Reshaping a minibinder for a viral NET domain protein

The target was a NET domain-containing protein from a viral metagenome, and the sequence used may be just one domain of it. Its site combined helical and loop residues, mixing greasy side chains with polar and acidic ones.

Target sequence: MTNDNQEIENKDLTTKFYSSSILIKNINNLDLVYILKTQHLDMHFVINYIMNKEYQIMPNEEDIDIHDIIRCQPHLKQCDIIREYNERWHATR

The starting minibinder, 78 residues long: NEKLTESERFVTQKTIYRLALERRRRLGGGAYLYYNPETGKYELRDEETGEALSPPKDIDFENITLEQFLEIRAFLQQ

Co-folded model of the target and the binder:
């Protein structure tokens, strides 16, 4: 059984790495900027939560741009992020 | 009255932003939070008129009490 019921807060992010499942369950209580700076994130999390306007609640979370993401998550390639973002969020713009 | 911890203040602030956004979706332009740099406090304002809403006009997230939070939440959820 995974520890999906674990409650975490921003200060916990600086001490350990957490699974995407735990981060998602706690996401409304966490600062996306802290998550981005402290955790190892896969492409799915970045596209669907970090870059998702529905989860960018605070003004500082709205300011996250692709250069911040690449700096904090160097295992992700910019071209892949751009492609996945456009596929997920491409609309009538 | 004990002050909220840093984590509790963050959660409180994020919750109020979320409730204001949910109100905007429900009412089509409802309330938004305006940061007043002259006072260092936030105000709930009507998106269409720009007028401050009640209660209370001046929200200090560093010193917000549970009672103040509950009042703001009740207002935003109307």
């Amino acid at each position: 059984m995974t520890n999906d019921n674990q409650e975490i807060e921003n200060k916990d992010l600086t001490t350990k790495f957490y699974s995407s499942s735990i981060l998602i369950k706690n996401i409304n209580n966490l600062d996306l900027v802290y998550i981005l700076k402290t955790q190892h994130l896969d492409m799915h999390f970045v596209i669907n939560y970090i870059m998702n306007k529905e989860y960018q609640i605070m003004p500082n979370e709205e300011d996250i741009d692709i250069h911040d993401i690449i700096r904090c998550q160097p295992h992700l390639k910019q071209c892949d992020i751009i492609r996945e973002y456009n596929e997920r969020w491409h609309a009538t713009r | 009255n004990e002050k909220l911890t840093e984590s509790e203040r963050f959660v409180t602030q994020k919750t109020i932003y979320r409730l204001a956004l949910e109100r905007r979706r429900r009412l089509g332009g409802g309330a938004y939070l305006y940061y007043n740099p002259e006072t260092g406090k936030y105000e709930l304002r009507d998106e269409e008129t720009g007028e401050a809403l009640s209660p209370p006009k001046d929200i200090d997230f560093e010193n917000i009490t549970l009672e103040q939070f509950l009042e703001i939440r009740a207002f935003l959820q109307q």

The binder met the target through its first helix. Each design added mutations to the current lead, initially this starting sequence, and was compared with it. All structures and effects here came from a prediction model, and real binding may differ.

The first design made Y17K and L21N. Binder Y17 had rested against the target's M58 and P59, and L21 against its I57. The predicted verdict was strongly destabilizing for binding. The model could no longer place the binder with confidence, perhaps because polar side chains covered that greasy patch poorly.

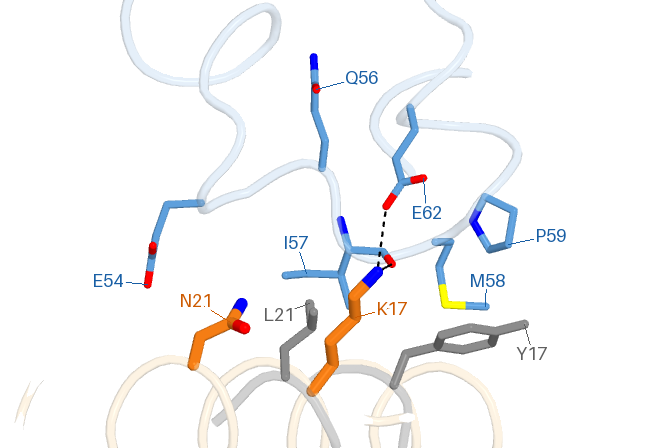
Y17K and L21N near target I57, M58 and P59, with old side chains gray, new ones orange and target residues blue. In every panel, a dashed line is a polar contact in that particular model; some don't hold up in repeat predictions, and the text doesn't count them.

Next came K14R, P55N and F75L. Binder K14 had hydrogen-bonded to the target backbone at I27 and L30, lain against N28, I57 and M58, and formed a salt bridge with E61; the other two had no steady target contact. With these mutations, the complex was expected to be far less stable. No reliable pose emerged. Arginine may have fitted lysine's niche badly, though the other mutations could have disturbed the fold.

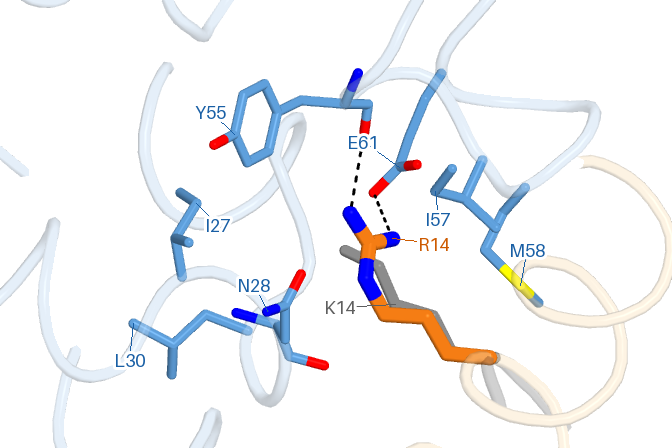
K14R among target I27, N28, L30, I57, M58 and E61.

T12A changed a first-helix residue with no lasting hold on the target. It seemed to leave predicted affinity about intact, and the current lead stayed. Alanine made no contact either, and binder S7 and F10 lost a little packing at no evident cost.

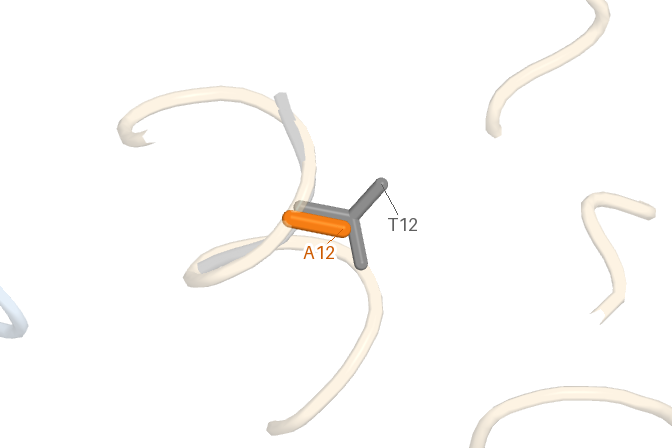
T12A, with no target residue close enough to draw.

Another design combined F10K, L21T and R25N. Binder F10 had nestled among target N10, N29, L30, D31 and M58, L21 had touched I57, and R25 had paired with E54. For this binder, the trio was predicted to hinder binding severely. The pose became uncertain, plausibly from losing hydrophobic surface and a charge pair together.

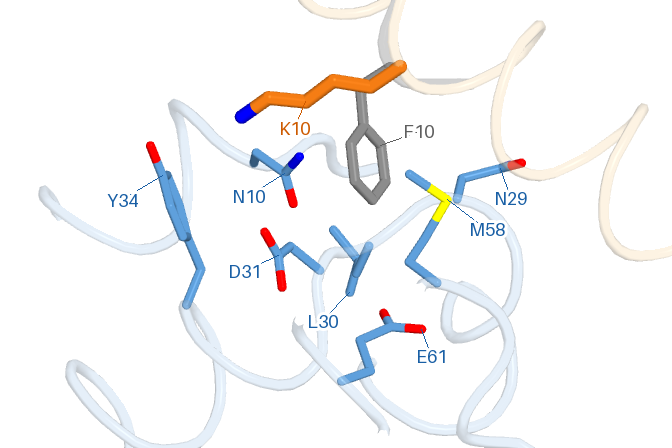
F10K laid onto the earlier pose, near target N10, N29, L30, D31 and M58.

K14W, on its own, replaced the lysine linking the target's backbone and E61. The computed binding call was a large loss. The model found no convincing placement, probably because a bulky, uncharged ring could not reproduce lysine's polar bonds.

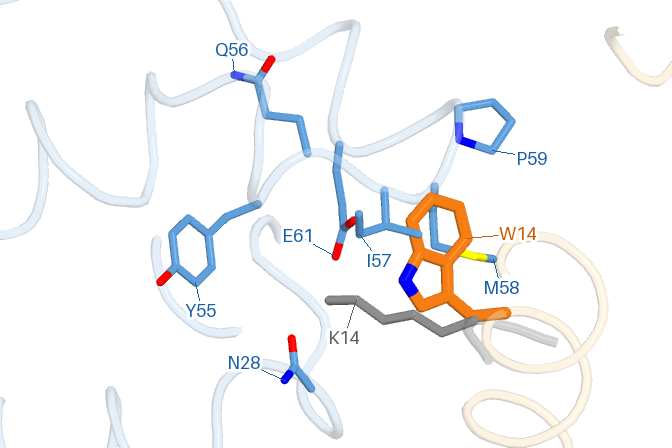
K14W laid onto the earlier pose, near target N28, I57, M58 and E61.

E2Q, Q13E and Y42F followed. Of the old residues, only Q13 steadily touched the target, at M58. The modelled verdict was roughly neutral for binding, so none was kept. Glutamate still leaned on M58, suggesting that this contact depended little on charge, and binder R25 added packing against target E54.

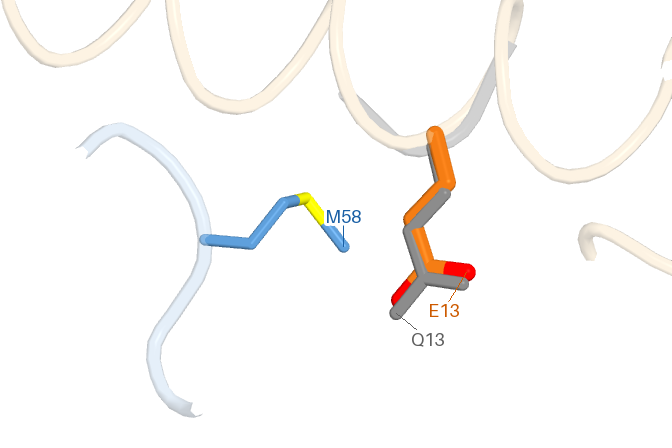
Q13E beside target M58.

L21K swapped out the leucine lying against target I57. With this mutation, the complex was expected to be more stable, and the design became the current lead. The lysine hydrogen-bonded to the target backbone at K53 and Q56, while binder K14 lost its bond to I27. A long, amine-tipped side chain apparently gained more from reaching backbone carbonyls than leucine had from its greasy contact.

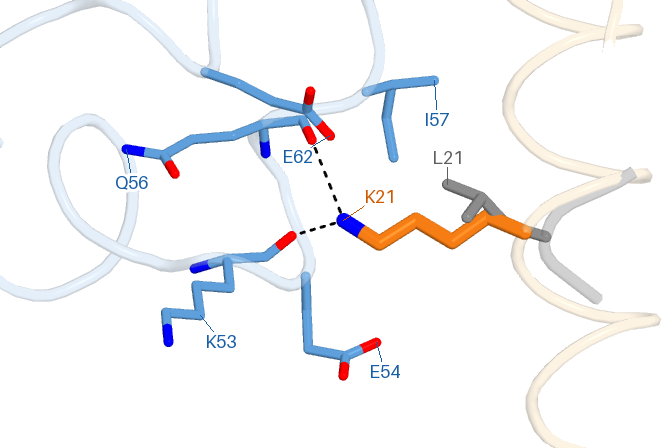
L21K near target K53, E54, Q56, I57 and E62.

On that background came F10M, V11I and K14E. Binder F10 had sat against target N10 and N29 to D31, V11 against N29, and K14 in its niche by E61. The set seemed to diminish predicted affinity sharply. No dependable pose remained. Putting a negative charge beside E61 was a likely culprit, although it was not tested alone.

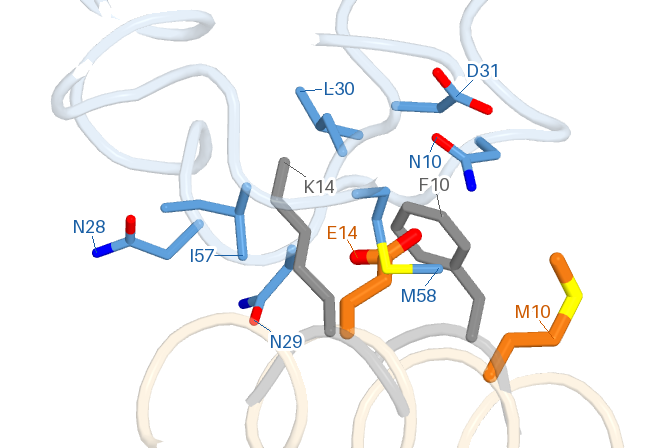
K14E and F10M laid onto the earlier pose, near target N10, N29, L30, I57 and M58.

F10L and Y17T replaced two aromatic rings, one by the target's N10 and N29 to D31, the other over its M58 and P59. The pair was predicted to hinder binding badly. The binder's position became unclear, perhaps because the smaller side chains covered too little surface.

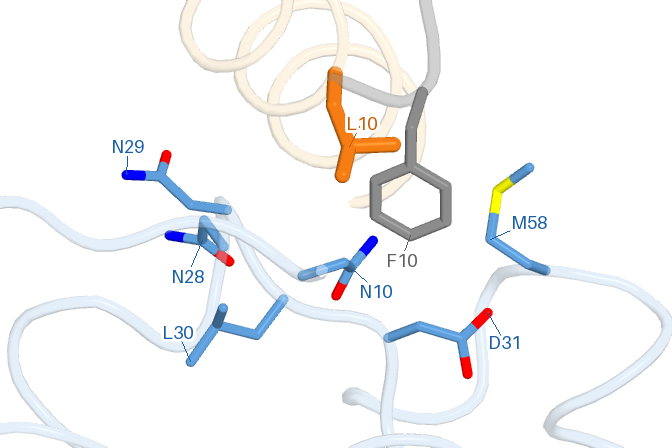
F10L near target N10, N29, L30, D31 and M58.

A31P and E62D altered a strand and a loop of the binder, neither residue in steady contact with the target. The computed call was a gain, and both mutations joined the current lead. The new residues stayed off the target too, so contacts did not explain the result.

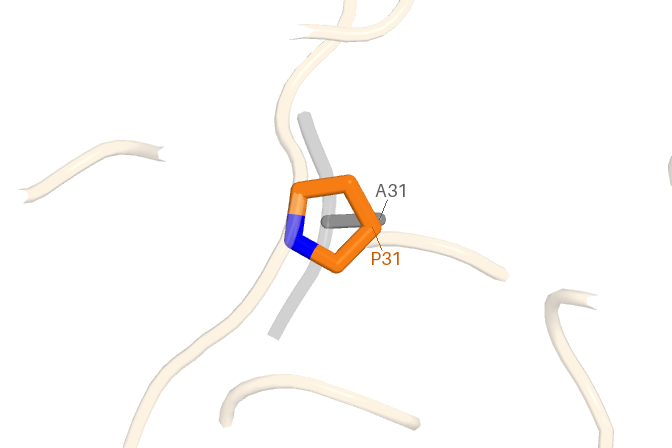
A31P, with no target residue near enough to show.

K14L put leucine in place of the lysine bonded to the target's L30 backbone and E61. The predicted verdict was heavily destabilizing for binding. The model could not settle on a pose. Together with the tryptophan result, this suggested that hydrophobic packing could not substitute for the charged tip.

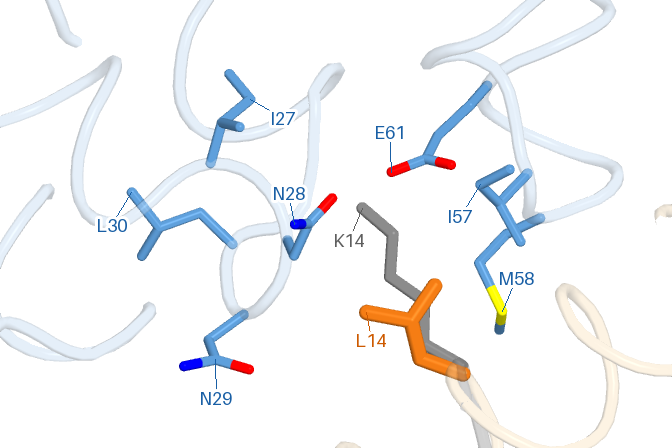
K14L laid onto the earlier pose, near target I27, N28, L30, I57 and E61.

Y17A removed the ring covering target M58 and P59. The resulting complex was expected to be less stable. Alanine only grazed target I57, so the lost ring packing probably accounted for the drop.

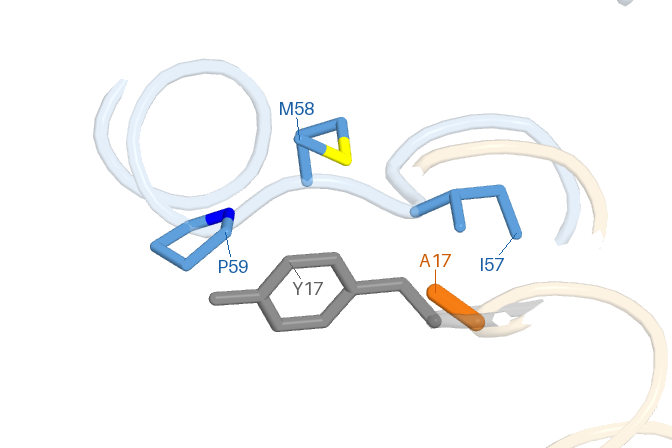
Y17A facing target I57, M58 and P59.

S7K, V11R and Y17F came together. Binder S7 had hydrogen-bonded to target E9, V11 had touched N29, and Y17 had covered M58 and P59. They seemed to lower predicted affinity. Yet phenylalanine kept the ring contacts, K7 and R11 both formed salt bridges with target E7, and R11 and binder R18 hydrogen-bonded to N29 and N28, respectively. The serine's bond to E9 disappeared, but the contacts offered no clear explanation.

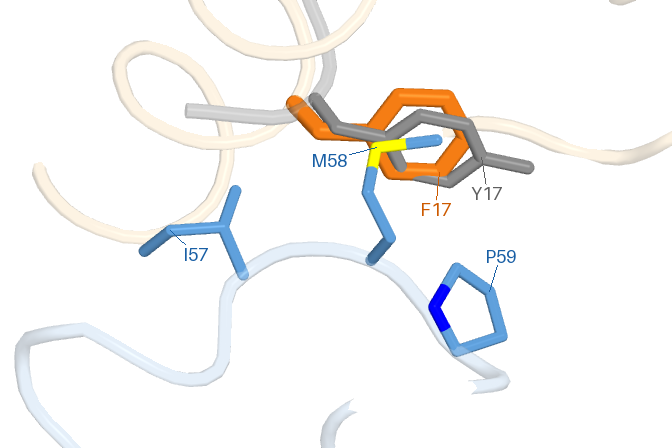
Y17F against target I57, M58 and P59.

Then came K14R, K21I and R25K. Binder K14 had occupied its niche, K21 had bonded to the target's K53 and Q56 backbone and paired with its E62, and R25 had paired with E54. The combination was predicted to hinder binding greatly. Arginine kept the E61 salt bridge but shifted its backbone bonds to N28 and Y55, isoleucine merely touched I57, and K25 still reached E54. Losing K21's polar bonds probably contributed, as may the rearrangement at position 14.

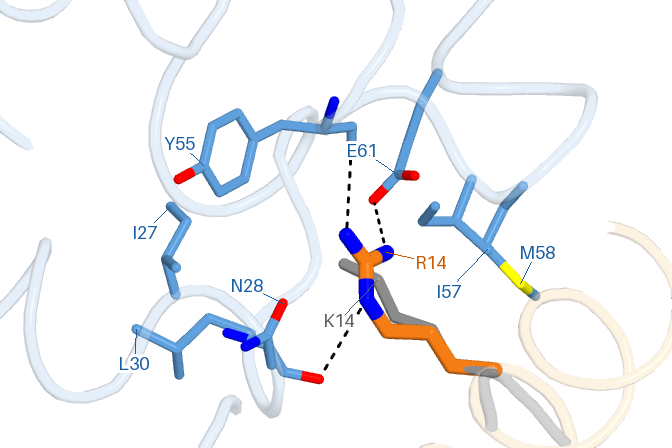
K14R near target N28, L30, Y55, I57, M58 and E61.

E2R, Y32K and E48K changed binder residues with no steady target contacts. The modelled binding call was a gain, making this the current lead. None of the replacements made steady contact either. Added positive charge might have suited the acidic target, but that was only a guess.

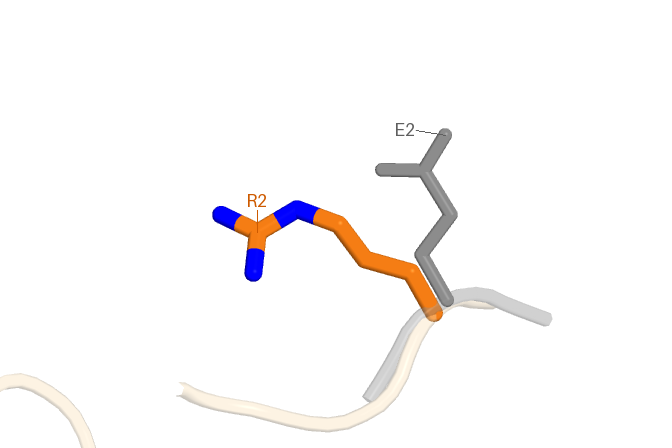
E2R, with no target residue within drawing range.

Y17L and R18Q replaced the ring over target M58 and P59 and an arginine lying along N28 and I57. The predicted verdict was strongly destabilizing for binding. Leucine retained only M58 and glutamine only I57, while binder F10 lost target N10 and K21 its bond to Q56. The shorter side chains may have loosened the helix along its length.

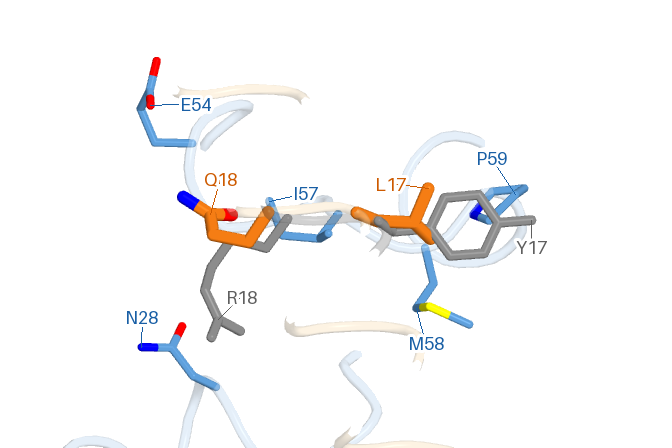
Y17L and R18Q near target N28, I57, M58 and P59.

The best design overall carried E2R, L21K, A31P, Y32K, E48K and E62D. It had a confidently modelled interface and was predicted to bind far better than the start.

Its sequence: NRKLTESERFVTQKTIYRLAKERRRRLGGGPKLYYNPETGKYELRDEKTGEALSPPKDIDFDNITLEQFLEIRAFLQQ

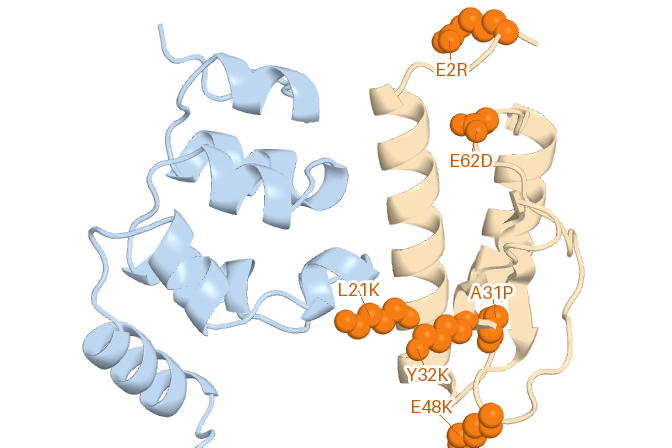
The final complex, with the target pale blue, the binder pale orange and side chains differing from the start as orange spheres.

For this target, the predictions favored a helix with lysine at binder position 14, reaching the target backbone around L30 and the acidic E61, and another at 21, reaching the K53 and Q56 backbone. They favored a broad ring at 17, with tyrosine over target M58 and P59. Binder F10, R18 and R25 also looked worth keeping, though each was changed only alongside other mutations, and S7 and V11 held the end of the site by target E9 and N29. Positions 12 and 13 tolerated the changes tried, and extra positive charge away from the site may have helped.

The predictions argued against hydrophobic replacements for K14 and against shrinking Y17. Designs with arginine or glutamate at 14 also fared poorly, and extra salt bridges to target E7 were no guarantee of better predicted binding.